Minibinder mutations against Schizosaccharomyces pombe ribonuclease P protein subunit 3

The target was probable ribonuclease P protein subunit 3 from Schizosaccharomyces pombe.

Target sequence: MFIDLNVVWPTLGVKDLNLVKTVKTLERLGYTAIALNYQYDGKLQNVIKNPIVKELYPEQKIKIYSRITLTIESMPQNKVLSNVTKEFDILAIRPIGDRLLQQTCSDLEFDILSIDFTQRLPFYLKHTFMGLAVSRDIGIEISYSSGLRDVSNRRNLITNATSLVRATRGRGIIVTSETRTPLECRAGFDVINLATFWDLKQDQARKSVGESCRSVLLHAETRRDTYRSILNGCH

Starting binder sequence: SNYDFLLDFFHSLSFKQLLFALDNLDTKEGQEKARKFLRNQIKKFDPGVSDEEAEELAKEAVEILKS

Computed backbone of the complex, before any changes:
């Protein structure tokens, strides 16, 4: 029913004291699928080993996908990007700077656009580039947990999220937690209500935690199948 | 444990209710205001909890939110 495509994969991995509790909490809150998110800021040279464990506790009913989020400061080649990230189900990109954001939206093969909304953006979100991302079936992420404990982060998040909704006309948006702890987890209905404060229509808010997340998962599967077919010479 | 109960309780709160409590934690006066609010919400969440139990759970809830 509900899907959360950004649950933080902690530095300590399975040894982290909150990981199992957090995933169990999301399952109890009615989430049927999540993505554990490995945040990577290293070099794009070798295949990145996927540290994510998808079966964390007995009788787990929640489906776990693996996500890698790359912060980039220059444009990679799509072939290199696909190869070094091939162990992950979902590829998210966090471009640093306005020019790279624009190039990412138009040219990179990836699934989720990730932007840090806790800071005042040095640029505004242009309809044309957001529209390009949406037309390519890229999910545009708004994460809410950073707004729970810090009023300044919350103000920036609301402003930036509202600007994004305006720039996309509410299309292609996914809402994620970016949670590290059970306390930060919120039920999907509560997340839907939060999203309407950013001027998402009720139906768009419902899609942002369901249908739009499934669209990202399908996009990721298709992207990976196409890459594998090219490598194997299948046409 | 009281942590598991309080976690379920926090998840029962709307964003607006949770933020009301969180945003009042900067001062002792605000913490008292948050504690009274949380006590009342705990009694709504589980009507079987006594006034005394709700008071102790509300104090513990404030400490969890401060951490």
């Amino acid at each position: 029913m509900f899907i959360d495509l950004n649950v933080v994969w902690p530095t300590l991995g399975v040894k982290d004291l909150n990981l199992v509790k957090t995933v169990k909490t999301l399952e109890r809150l009615g989430y049927t699928a999540i993505a554990l998110n490995y945040q990577y800021d290293g070099k794009l040279q070798n295949v990145i080993k996927n540290p994510i464990v998808k079966e964390l506790y007995p009788e787990q009913k929640i489906k776990i996908y693996s996500r890698i989020t790359l912060t980039i400061e220059s444009m990679p080649q799509n072939k290199v990007l696909s190869n070094v990230t091939k162990e992950f189900d979902i590829l998210a990109i966090r471009p640093i700077g306005d020019r790279l954001l624009q190039q990412t939206c138009s040219d990179l093969e990836f699934d989720i656009l990730s932007i840090d909304f806790t800071q005042r953006l040095p640029f505004y979100l242009k309809h044309t580039f957001m529209g390009l991302a949406v037309s390519r079936d890229i999910g545009i992420e708004i994460s809410y947990s950073s707004g729970l404990r810090d009023v300044s982060n919350r103000r920036n998040l609301i402003t930036n999220a509202t600007s994004l909704v305006r720039a996309t006309r509410g299309r292609g948006i996914i809402v994620t937690s970016e949670t590290r702890t059970p306390l930060e987890c919120r039920a999907g209905f509560d997340v839907i209500n939060l999203a309407t404060f950013w001027d998402l229509k009720q139906d768009q808010a419902r899609k942002s935690v369901g249908e739009s997340c499934r669209s990202v998962l399908l996009h990721a599967e298709t992207r990976r199948d196409t890459y594998r077919s090219i490598l194997n010479g299948c046409h | 444990s009281n942590y598991d109960f309080l976690l379920d309780f926090f998840h029962s709160l709307s964003f607006k209710q949770l933020l009301f409590a969180l945003d009042n934690l900067d001062t002792k006066e605000g913490q008292e205001k948050a504690r009274k609010f949380l006590r009342n919400q705990i009694k709504k969440f589980d009507p079987g909890v006594s006034d005394e139990e709700a008071e102790e759970l509300a104090k513990e809830a404030v400490e969890i939110l401060k951490s």

All structures and mutation effects described here came from computation, not from experiments.

The first mutant, D8->S/H11->F, changed helix 1 of the binder. D8 had formed a salt bridge with target R28, while H11 had rested against target T25 and L29 and hydrogen-bonded to R28 and the P182 backbone. The pair was predicted to weaken binding greatly and was dropped. No reliable binding pose emerged, possibly because both mutations removed polar contacts.

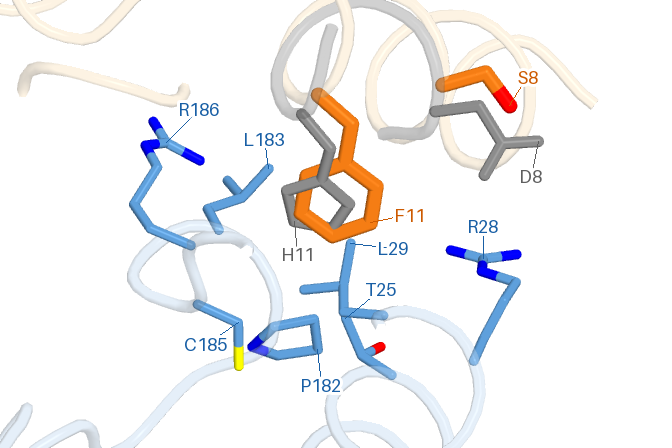
D8->S/H11->F near target T25, R28, L29 and P182, with old side chains in gray, new ones in orange and target residues in blue. Each close-up shows one of several predicted models, with close polar atoms joined by dashes; the text goes by what most predictions agree on, which may be fewer bonds.

L19->A shortened a helix 2 residue that had leaned on target L148 and R154. The modelled interface improved greatly over the starting design, and the mutation was kept. A19 only grazed those residues, but binder F15 gained contact with target G147 while losing its packing against D190, and binder L18 reached target L148. The smaller side chain probably let its neighbors settle against the target.

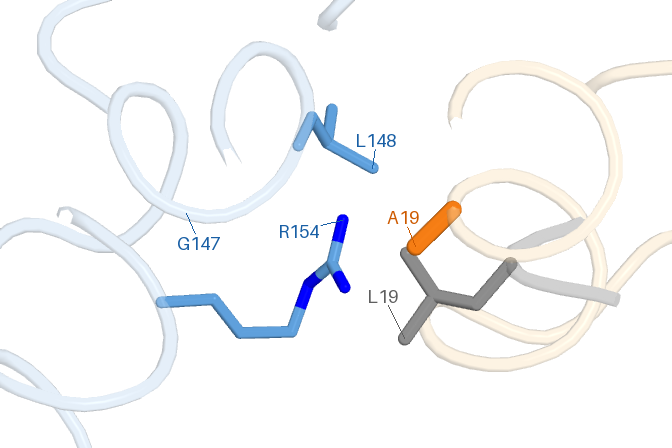
L19->A beside target G147, L148 and R154.

H11->N replaced a histidine that, in the A19 design, touched target L29 and hydrogen-bonded to the P182 backbone. This mutant was predicted to bind more tightly and became the best design so far. N11 kept those contacts and added a hydrogen bond to the backbone of target C185. A short amide, able both to donate and to accept hydrogen bonds, seemed well matched to this stretch of backbone.

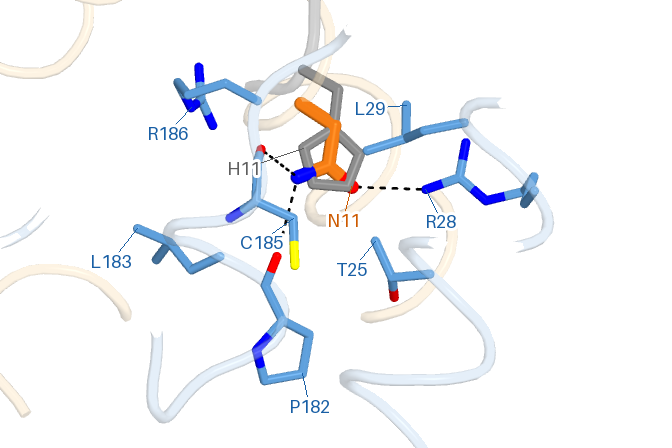
H11->N with target L29, P182, C185 and their neighbors.

N11->F put an aromatic ring where asparagine had met target L29 and the P182 and C185 backbone. The change was computed to be highly unfavorable, so N11 stayed. The binder could not be placed with confidence. The phenylalanine side chain cannot form the amide's hydrogen bonds and may also have been too bulky.

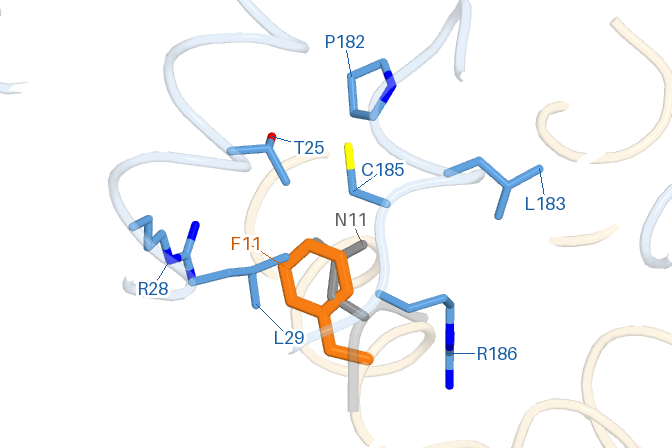
N11->F among target T25, R28, L29, P182 and C185.

N11->L exchanged the same asparagine, with its bonds to the target backbone, for a nonpolar residue of similar size. Predicted binding was much weaker, and the mutation was discarded. L11 lay against target T25, L29 and C185 but made no hydrogen bonds, suggesting that hydrophobic contact could not replace polar pairing here.

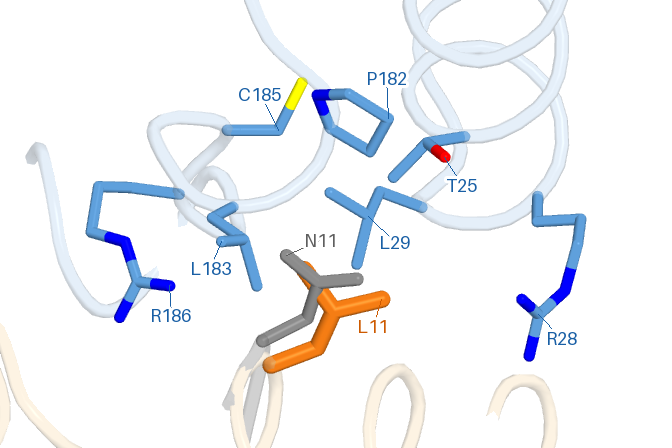
N11->L with target T25, L29, P182 and C185.

D8->E/E32->D lengthened the binder's salt-bridge partner for target R28 and shortened a helix 3 residue that had no lasting target contact. Together they were predicted to strengthen binding, and both were carried forward. E8 only brushed R28, D32 stayed out of the interface, and binder F15 lost a contact with target R154. These contacts did not explain the gain, and neither mutation was tested alone.

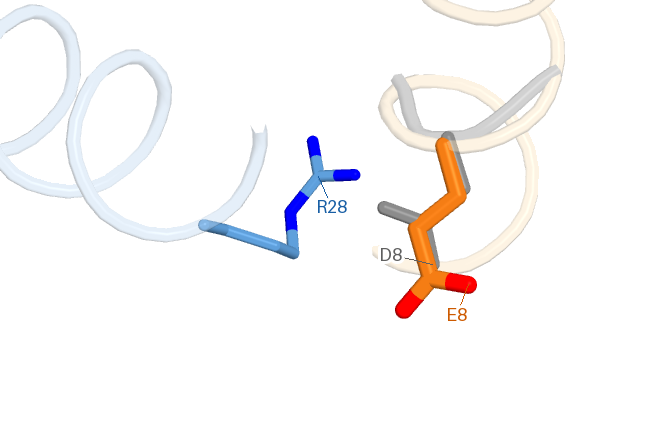
D8->E next to target R28.

L7->Q/D23->N altered both helix 1 and helix 2. L7 had nestled against target K21, P182 and L183, and D23 had formed a salt bridge with target R154. The modelled interface deteriorated relative to the best design so far, and neither mutation was kept. Q7 made only glancing contact with target R28, P182 and L183. N23 touched target V151 and hydrogen-bonded to R154 and the backbone of L148 and R149. The cost could have come from lost hydrophobic packing, the lost charge pair or both.

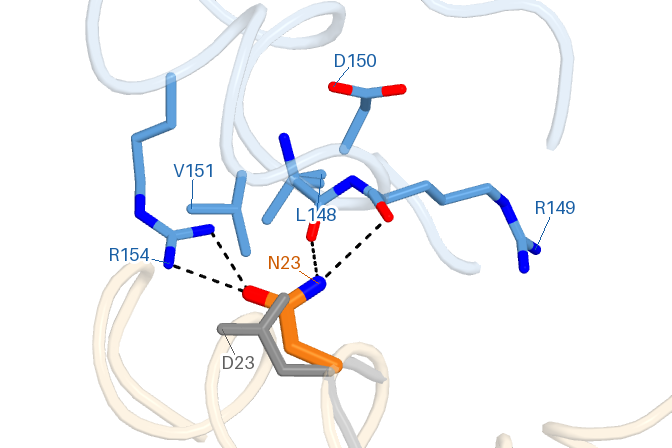
D23->N near target L148, R149, V151 and R154.

L13->D introduced a charge into the loop between binder helices 1 and 2, where L13 had made a backbone hydrogen bond to target R186. The mutant was predicted to bind far more weakly and was set aside. It gave no dependable pose. Because the original bond did not involve the side chain, aspartate may have acted indirectly, by disturbing the loop or the binder's own packing.

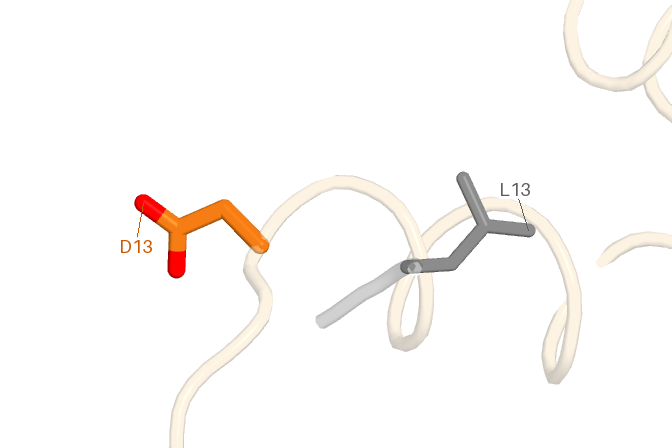
L13->D with the previous binder laid onto the new pose and no target residue near enough to draw.

L13->F/K16->F changed that same loop residue, bonded through its backbone to target R186, along with a helix 2 lysine that had touched target F197. Predicted binding was essentially unchanged, and the pair was not adopted. F13 preserved the R186 bond, and F16 contacted target L194 and F197. Binder F15 gained contacts with target R154 and L157 but lost its backbone hydrogen bond to D190, so gains and losses may have cancelled.

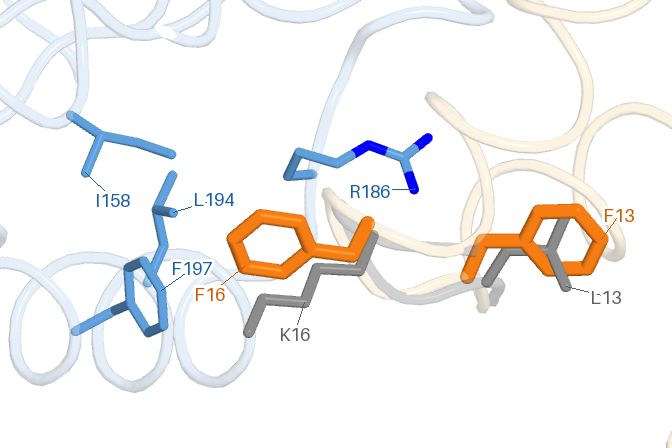
L13->F/K16->F with target I158, R186, L194 and F197.

N11->Q lengthened the amide side chain by one methylene group. In the best design so far, N11 touched target L29 and hydrogen-bonded to R28 as well as to the P182 and C185 backbone. The modelled interface deteriorated sharply, and asparagine was retained. Q11 kept the L29 contact and the backbone bonds but not the bond to R28. That difference seemed modest for so large an effect, and the extra length may have strained the fit.

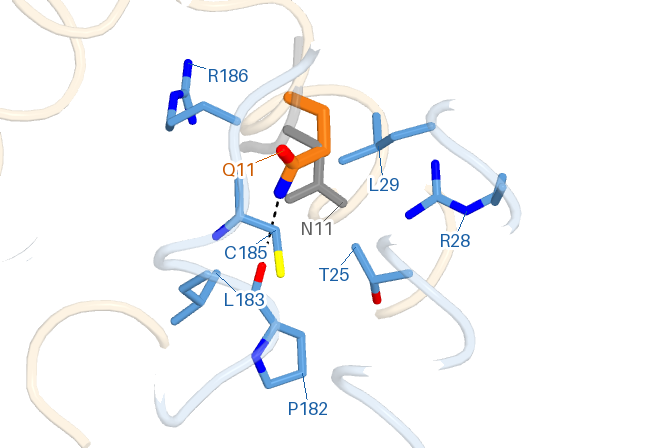
N11->Q beside target R28, L29, P182 and C185.

F15->P/D23->E changed two helix 2 residues. F15 had sat against target Y144, G147, L148 and L194, with its backbone hydrogen-bonded to D190, and D23 had paired with target R154. The combination was computed to be strongly unfavorable and was abandoned. No well-defined complex was obtained. Proline lacks both the aromatic ring and a backbone NH, making it the likelier cause, although an effect of E23 could not be excluded.

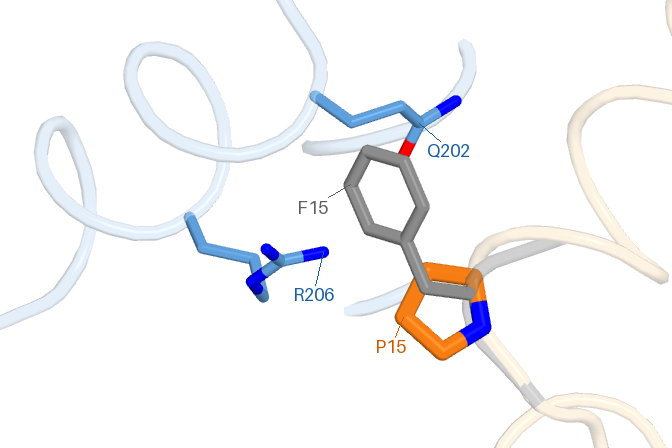
F15->P with the previous binder laid onto the new pose, showing target Q202 and R206.

F15->Y added a hydroxyl to the ring lying among target Y144, G147, L148 and L194. It was computed to be about neutral, and F15 remained. Y15 preserved that packing and the bond to target D190, and added hydrogen bonds to the Y144 and L148 backbone. These may only have repaid the cost of taking the hydroxyl out of water.

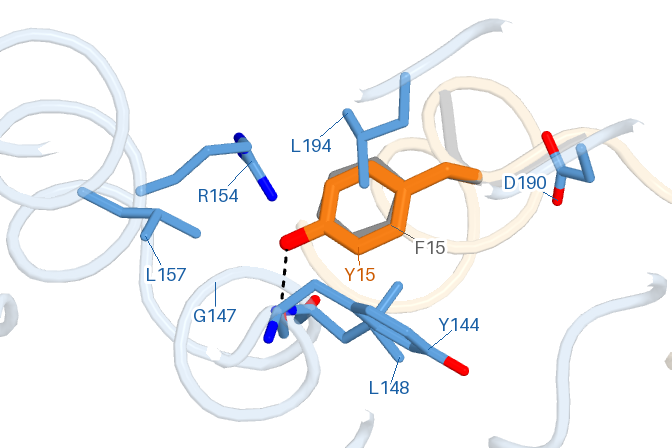
F15->Y among target Y144, G147, L148, D190 and L194.

E8->K reversed the charge of a binder residue in light contact with target R28. The mutant was predicted to bind about as tightly as the best design so far, which kept E8. K8 lay alongside R28 despite their like charges, suggesting that an acid at position 8 contributed little in this design.

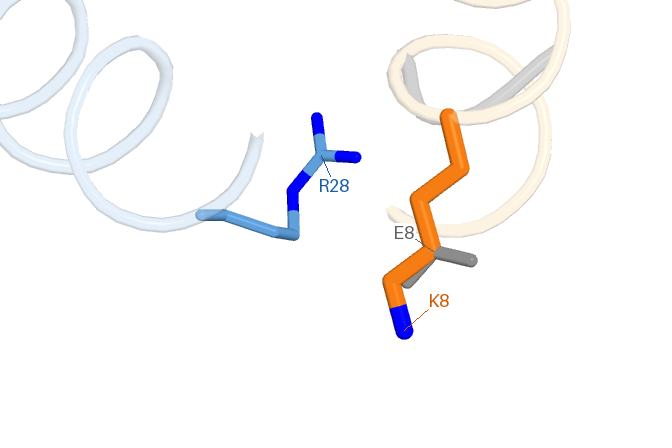
E8->K next to target R28.

K16->F/A58->G replaced the lysine touching target F197 and a helix 4 alanine that made no consistent target contact. The pair was predicted to strengthen binding slightly, and both mutations were kept. F16 covered target L194 as well as F197, while G58 remained outside the interface. The added hydrophobic contact was a plausible reason, but F16 had brought no net gain alongside F13 and was never tested alone.

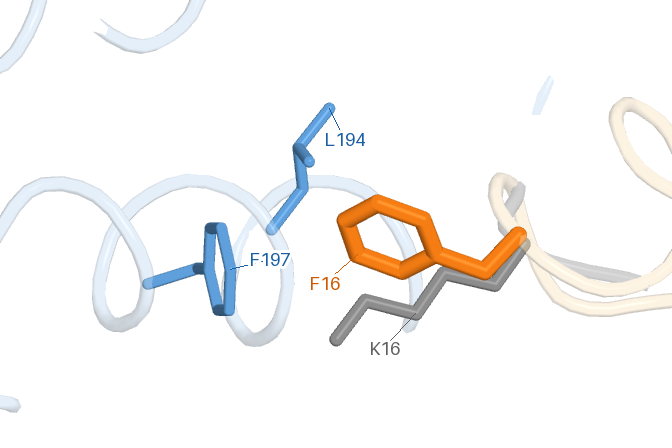
K16->F beside target L194 and F197.

The best design overall carried D8->E/H11->N/K16->F/L19->A/E32->D/A58->G. It had a confidently modelled interface and was predicted to bind much more tightly than the starting design.

Final binder sequence: SNYDFLLEFFNSLSFFQLAFALDNLDTKEGQDKARKFLRNQIKKFDPGVSDEEAEELGKEAVEILKS

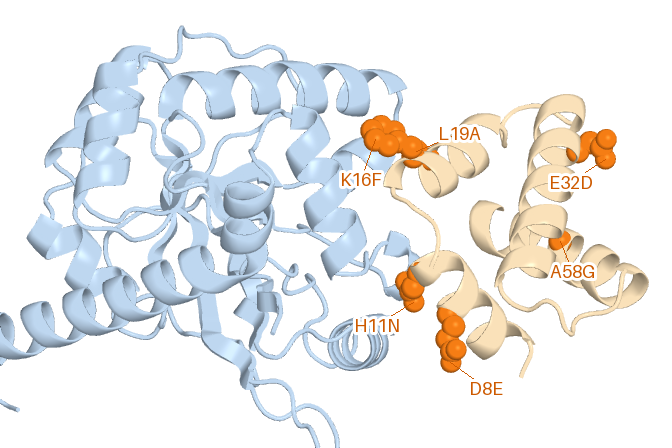
The final complex, with the target in pale blue, the binder in pale orange and side chains that differ from the start as orange spheres.

Taken together, the predictions favored a binder with closely fitted polar contacts on helix 1 and hydrophobic packing on helix 2. Position 11 did best with asparagine, which reached the backbone of target P182 and C185. Position 15 suited phenylalanine or tyrosine against target Y144, G147, L148 and L194, with its backbone bonded to D190. Alanine in place of leucine at position 19, facing target L148 and R154, gave the largest predicted gain. Phenylalanine at position 16, over target L194 and F197, offered at most a small benefit.

The predictions also favored keeping a hydrophobic residue at binder position 13, whose backbone bonded to target R186. Binder L7 against target P182 and L183 and binder D23 opposite target R154 appeared worth preserving, although they were never changed singly, while position 8 tolerated either charge. The substitutions to avoid were phenylalanine, leucine or glutamine at position 11, aspartate at position 13 and, probably, proline at position 15.